Client: The target is a DUF1653 domain-containing protein from Eubacteriales.

Target sequence: MREVVVNRLYRHFKGNFYYVKDVAQHTETGEMMVVYQAMYGGYGTFVRPVDMFLEEVDPEREDNVTGQKYRFELYEK

Starting minibinder: SDEDIINDLIDIISAVKNGEVTPPTGGEDGPVPDISRAEQLRRLIPAAIQILKNAGIKLDSFNRKLAAL

Consultant: Every structure and binding outcome here is computed rather than measured.

Client: Binder Asp8 forms a salt bridge with target Arg8 and rests against target Leu9 and Tyr75, while binder Pro33 and Leu44 meet target Gly41 and Tyr43. Would I regret ordering Asp8Arg, Pro33Lys and Leu44Phe together?

Consultant: Probably; predicted binding gets worse. No reliable pose emerges. Placing an arginine beside target Arg8 may turn attraction into repulsion, though any of the substitutions could contribute.

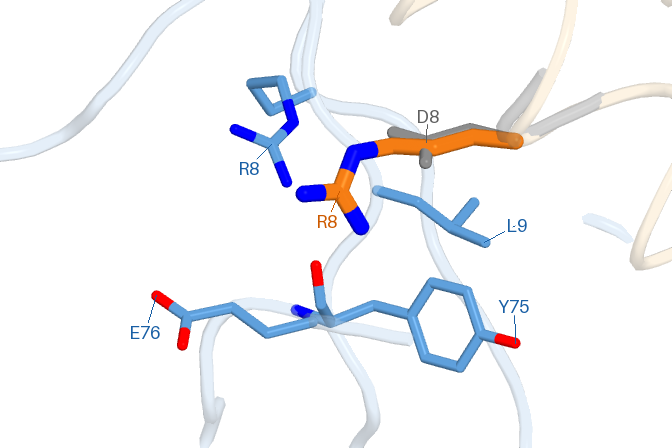
Asp8Arg is overlaid on the earlier pose, with the old side chain gray, the new one orange, and target Arg8, Leu9 and Tyr75 blue. The close-ups each come from a single predicted structure, whose polar contacts are dashed; the text goes by what most predictions agree on, which may be fewer bonds.

Client: Binder Pro24 touches target Gly15, and binder Gln40 makes a backbone hydrogen bond with target Tyr43, which binder Leu44 also contacts. Is Pro24Val with Gln40Val and Leu44Phe better, worse or a tie?

Consultant: Worse, by prediction, and the pose is too uncertain to explain why. Both candidates so far share Leu44Phe, but neither isolates it.

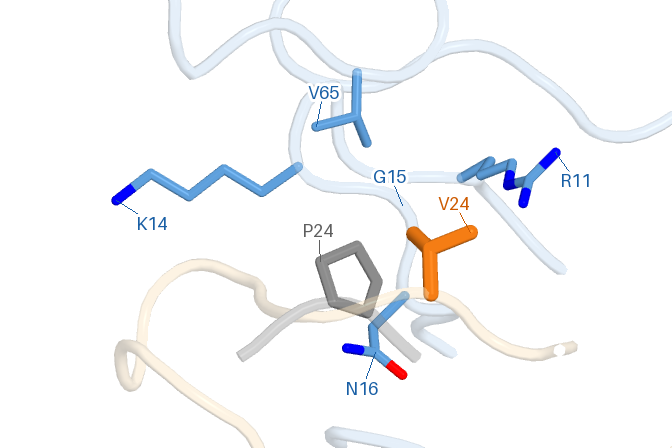
Pro24Val is shown with target Lys14, Gly15 and Asn16.

Client: Binder Ile12, in the first helix, sits against target Leu9, Phe17 and Met39. Is binding lost with Ile12Trp?

Consultant: Yes, modelled binding declines. There is no dependable structure, but tryptophan is plausibly too bulky for this hydrophobic patch.

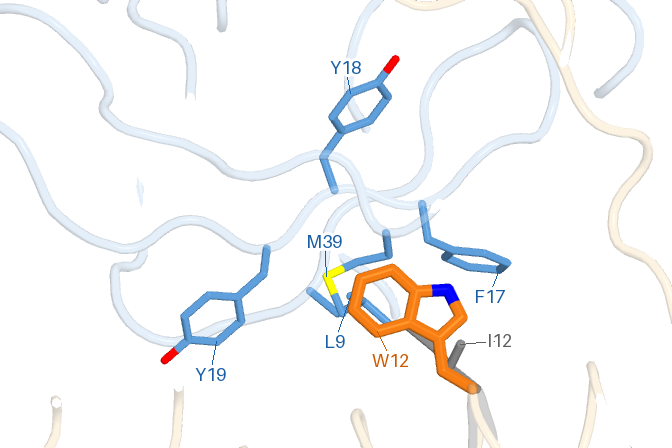
Ile12Trp is overlaid on the earlier pose beside target Leu9, Phe17 and Met39.

Client: Binder Ile51, in the second helix, lies against target Tyr19 and Met39, with binder Pro33 and Gln40 still at target Gly41 and Tyr43. Does combining Pro33Tyr, Gln40Ile and Ile51Asn gain or lose affinity?

Consultant: It loses a great deal of predicted affinity, so the start remains the current lead. The new contacts are unclear. A polar asparagine may cover the target's ring and methionine poorly, although its effect can't be separated from the others.

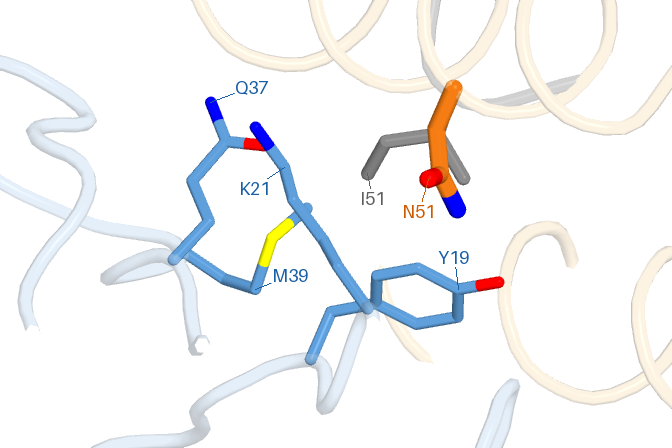
Ile51Asn is overlaid on the earlier pose near target Tyr19, Gln37 and Met39.

Client: Binder Ala47, also in the second helix, touches target Tyr43. Does Ala47Thr improve binding, or is it a liability?

Consultant: It improves predicted binding and becomes the current lead. Binder Thr47 nestles against target Tyr19 and Met39 and hydrogen-bonds to target Gln37. Having both a methyl and a hydroxyl probably suits this mixed surface. The binder also shifts: its Val16 reaches target Tyr43, while its Asp8 and Ile12 leave target Leu9.

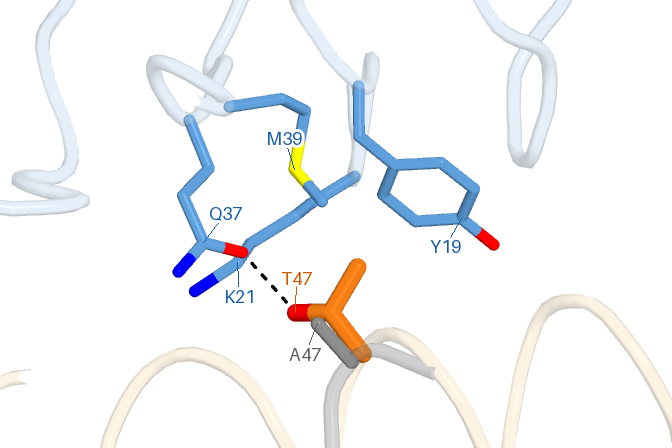
Ala47Thr is shown with target Tyr19, Gln37 and Met39, the old binder overlaid on the new pose.

Client: In the binder's loop, Asp29 now hydrogen-bonds to target Tyr18 and Tyr36 and leans on target Tyr18 and Phe46. Is Asp29Glu stronger or weaker than the current lead?

Consultant: Neither; it's predicted to be about on par and isn't kept. The longer glutamate retains target Phe46 and makes backbone-mediated hydrogen bonds with target Tyr40 and Gly42, apparently an even trade.

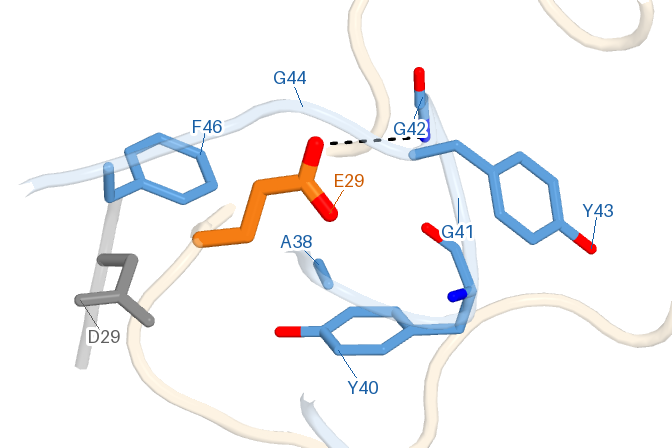
Asp29Glu is shown with target Tyr40, Gly42 and Phe46.

Client: Binder Asp29 therefore keeps its tyrosine bonds, while binder Ile5 and Ala55 have no consistent target partner. Would I regret ordering Ile5Thr, Asp29Pro and Ala55Asn?

Consultant: No, computed binding improves, and all three enter the current lead. None of the new residues holds a steady contact, so direct interactions don't explain it. Elsewhere, binder Gly26 gains backbone-to-backbone hydrogen bonds with target Gly15 and Asn16, and binder Thr22 meets target Tyr40. The loop may simply sit better.

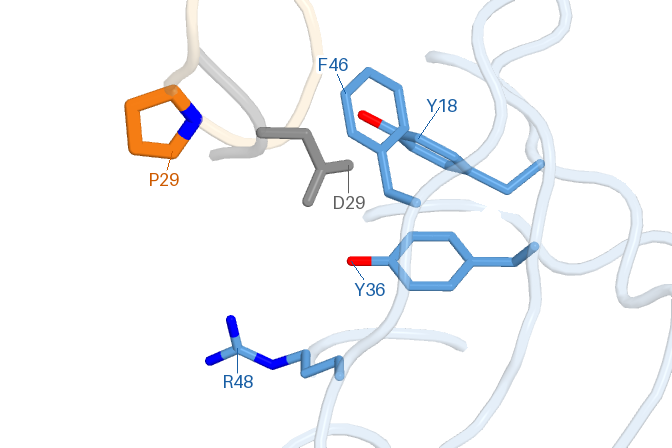
Asp29Pro is shown with target Tyr18, Tyr36 and Phe46.

Client: Besides those contacts from binder Thr22 and Gly26, binder Gly27 grazes target His12, Lys14, Asn16, Tyr18 and Tyr40. Tag the candidate with Thr22Ser, Gly26Glu and Gly27Ala as better, worse or a tie.

Consultant: Worse, in the predictions. Binder Ala27 settles against target His12, Lys14 and Asn16, but binder Ser22 has no stable partner, and binder Glu26 only brushes target Lys14, without the backbone bonds. Glycine may permit a loop shape that other residues resist.

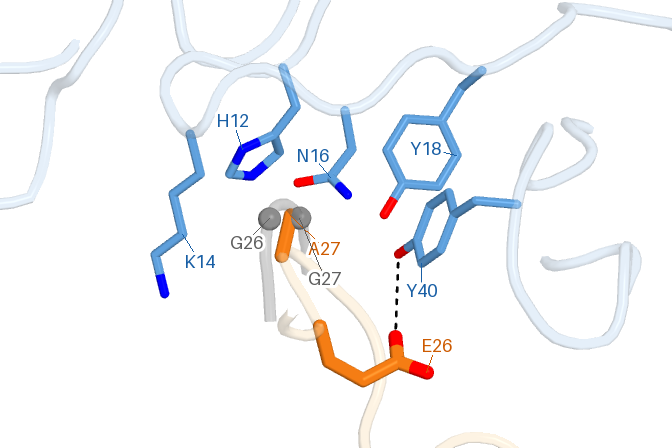
Gly27Ala and Gly26Glu are shown with target His12, Lys14 and Asn16.

Client: Binder Glu28 forms salt bridges with target Arg48 and Arg71, hydrogen-bonds with target His12 and Tyr18, and touches target Phe72. Binder Gly27 has its light contacts, and binder Gln50 skims target Tyr19. Is binding lost with Gly27Tyr, Glu28Gln and Gln50Phe?

Consultant: Yes, predicted binding falls sharply, leaving no trustworthy pose. Neutral glutamine cannot form those salt bridges, and tyrosine may crowd the loop. Either could contribute.

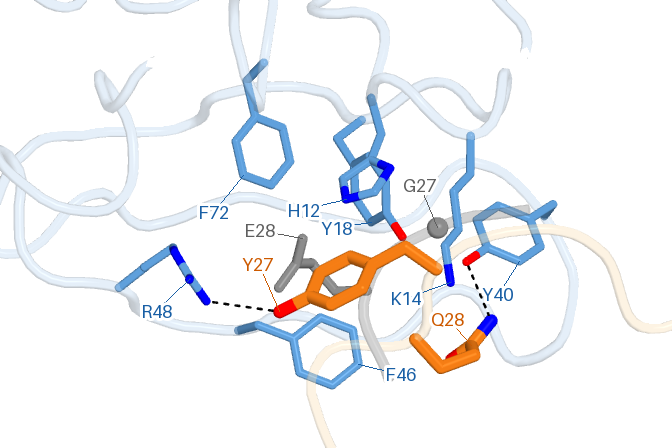
Glu28Gln and Gly27Tyr are shown with target His12, Tyr18, Arg48 and Phe72.

Client: Binder Thr22 rests on target Tyr40, binder Pro33 grazes target Gly42, and binder Thr47 engages target Tyr19, Gln37 and Met39. Tell me whether Thr22Lys with Pro33Arg and Thr47Leu gains or loses affinity.

Consultant: It loses computed affinity. Binder Leu47 contacts target Gln37, Met39 and Tyr43 but lacks the hydrogen bond, and the new lysine and arginine hardly reach the target. The pose moves, and binder Gly26 loses its backbone pairing. Those missing polar contacts may outweigh new ones along the first helix.

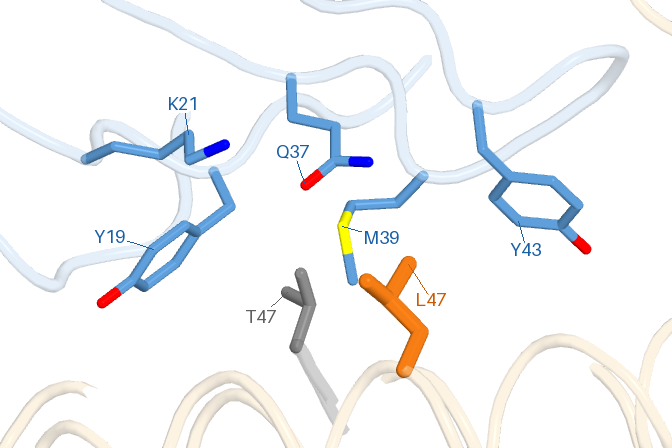
Thr47Leu is shown with target Tyr19, Gln37, Met39 and Tyr43.

Client: Binder Val16 and Leu44 both lie against target Tyr43, and binder Glu28 holds its polar network. Do Val16Phe, Glu28Asp and Leu44Pro improve binding, or are they a liability?

Consultant: Together they're a large predicted liability. Binder Asp28 keeps the salt bridges and hydrogen bonds, though it loses target Phe72. In a shifted pose, binder Phe16 and Pro44 make only glancing contact. Proline disrupting the second helix is a reasonable but unproven explanation.

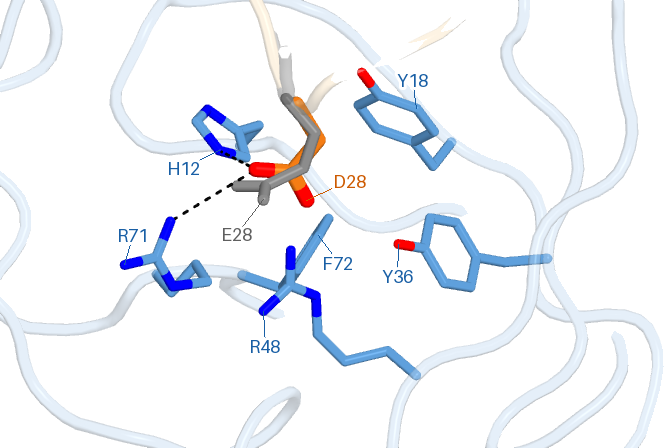
Glu28Asp is shown with target His12, Arg48, Arg71 and Phe72.

Client: Binder Arg43 hydrogen-bonds with target Gln37 and Gly42 and lies along target Tyr43. Binder Thr22 and Ile51 touch target Tyr40 and Tyr19, respectively. Is the candidate with Thr22Ile, Arg43Pro and Ile51Leu stronger or weaker than the current lead?

Consultant: Much weaker, as modelled, and it can't be placed reliably. Proline again falls within the second helix, where its lack of a backbone amide hydrogen could destabilize the fold. The other substitutions may matter too.

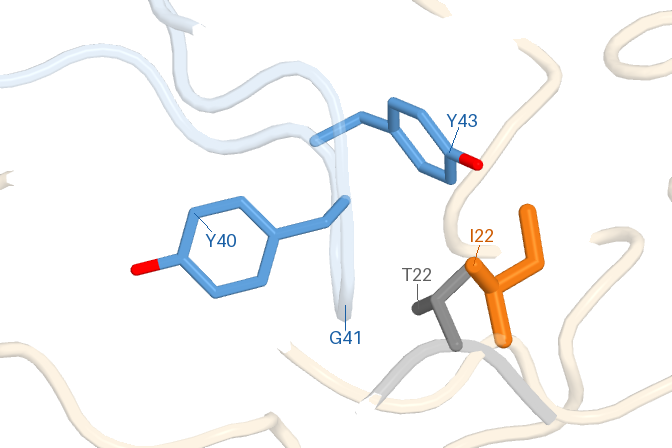
Thr22Ile is overlaid on the earlier pose near target Tyr40, Gly41 and Tyr43.

Client: Binder Ile12 now just brushes target Tyr43, and binder Pro29 has no steady partner. Binder Gln40 touches target Tyr43 and hydrogen-bonds to the backbone of target Gly41. Would I regret ordering Ile12Leu, Pro29Glu and Gln40Tyr?

Consultant: No, predicted binding improves greatly, making this the current lead. Binder Leu12 fits against target Leu9 and Phe17, and binder Glu29 against target Phe46. Binder Tyr40 meets the target's own Tyr40 and hydrogen-bonds to the backbone of target Met39. The pose shifts, giving binder Asp8 a salt bridge with target Arg8 while binder Val16 and Thr22 lose their tyrosine contacts. Better hydrophobic packing probably helps, but no single substitution can take the credit.

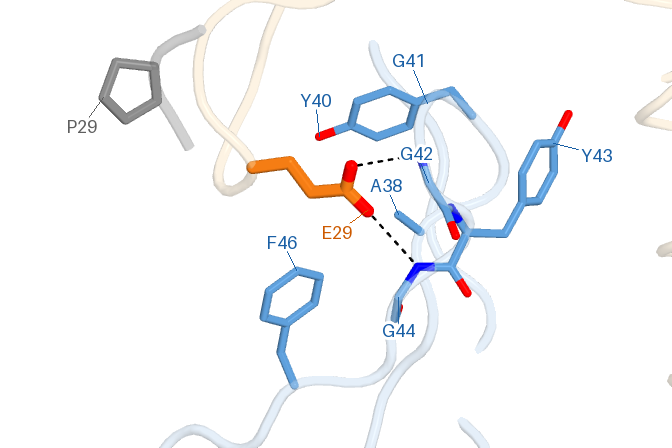
Pro29Glu is shown with target Tyr40, Gly42 and Phe46, the old binder overlaid on the new pose.

Client: Along with that salt bridge, binder Asp8 hydrogen-bonds to the backbone of target Leu9. Binder Gly27 skims target Lys14, Asn16, Tyr18 and Tyr40, and binder Glu29 touches target Phe46. How would you tag Asp8Ala with Gly27Ser and Glu29Pro: better, worse or tie?

Consultant: Worse, by computation. Binder Ala8 keeps only its packing against target Leu9, binder Ser27 grazes target Asn16, and binder Pro29 still meets target Phe46. Binder Gly26 also loses its bond to target Asn16. Since that proline appeared in an earlier improvement, I'd sooner suspect losing the aspartate or glycine.

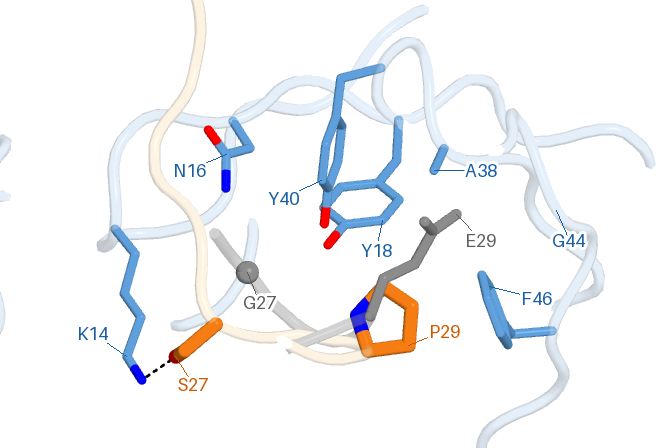
Glu29Pro and Gly27Ser are shown with target Asn16, Tyr40 and Phe46.

Client: Binder Glu29, Arg43 and Leu44 rest on target Phe46, Tyr43 and Met39, respectively. Is binding lost with Glu29Asp, Arg43Met and Leu44Ile?

Consultant: No, it's predicted to be about the same, and the current lead stays. Binder Asp29 and Ile44 keep the same partners, while binder Met43 moves to target Tyr40. Conservative swaps and a helix-friendly methionine seem tolerated, with gains and losses elsewhere perhaps cancelling.

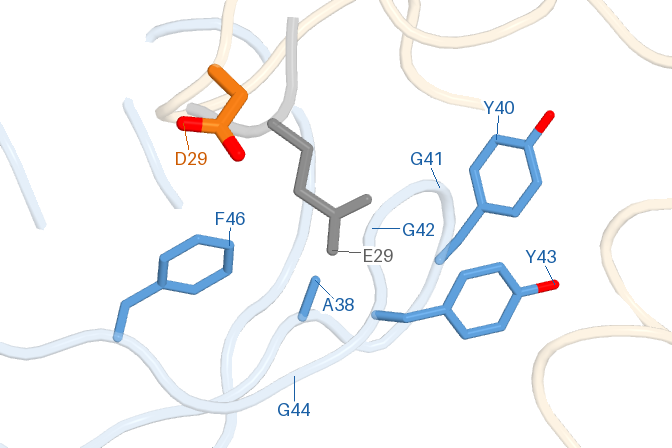
Glu29Asp is shown with target Tyr40, Tyr43 and Phe46.

Client: Binder Asp4 lightly touches target Arg8, binder Asp8 pairs with that arginine, and binder Glu28 pairs with target Arg48 and Arg71. Does combining Asp4Leu, Asp8Lys and Glu28Lys gain or lose affinity?

Consultant: It loses predicted affinity. Binder Leu4 lies against target Arg8, but the salt bridges vanish. Binder Lys8 sits near target Arg8 and binder Lys28 near target Arg48, so repulsion between positive charges is a likely cause.

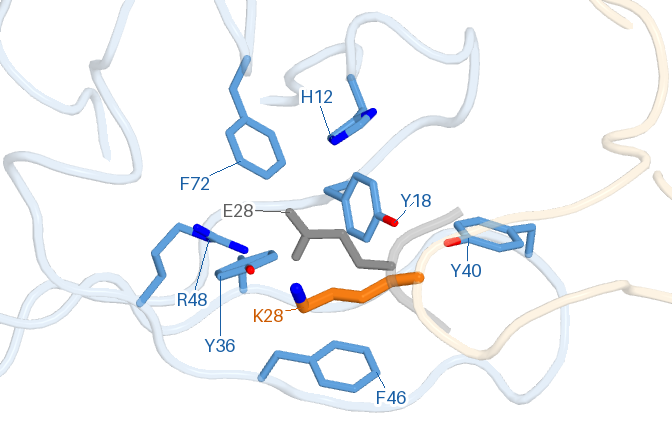
Glu28Lys is shown with target His12, Tyr40, Phe46 and Arg48.

Client: Which candidate comes out best overall?

Consultant: The one carrying Ile5Thr, Ile12Leu, Asp29Glu, Gln40Tyr, Ala47Thr and Ala55Asn relative to the start. It is predicted to bind far better than the start, with a confidently modelled interface.

Final sequence: SDEDTINDLIDLISAVKNGEVTPPTGGEEGPVPDISRAEYLRRLIPTAIQILKNNGIKLDSFNRKLAAL

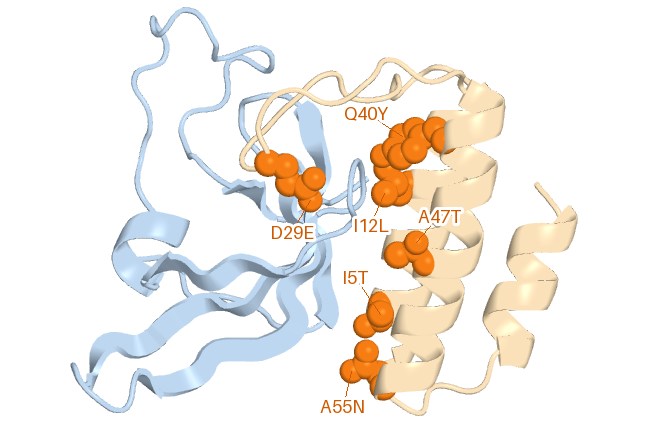
The final complex shows the target in pale blue and the binder in pale orange, with side chains that differ from the start as orange spheres.

Client: What does this target want from a binder?

Consultant: The predictions favor acidic side chains facing its arginines: binder Asp8 at target Arg8, and binder Glu28 at target Arg48 and Arg71, where it also hydrogen-bonds to target His12 and Tyr36.

They also favor medium-sized hydrophobic residues on the helices, with binder Leu12 against target Leu9 and Phe17, binder Leu44 against target Met39, and binder Ile51 against target Tyr19 and Met39. Threonine at binder position 47 is the only improvement seen in isolation, although in the final pose it lies against target Met39 and Tyr43 without its earlier hydrogen bond. Binder Tyr40 adds ring packing and a bond to the target's backbone, and binder Thr5 and Asn55 end up hydrogen-bonding with target Asn7, but each arrives alongside other substitutions. In the binder's loop, glycines at 26 and 27 are favored, while position 29 accepts either acid.

The predictions argue against tryptophan at binder position 12. On the less direct evidence of combined substitutions, they also disfavor positive charge at 8 or 28, a polar residue at 51, larger residues in place of those loop glycines, and proline within the second helix.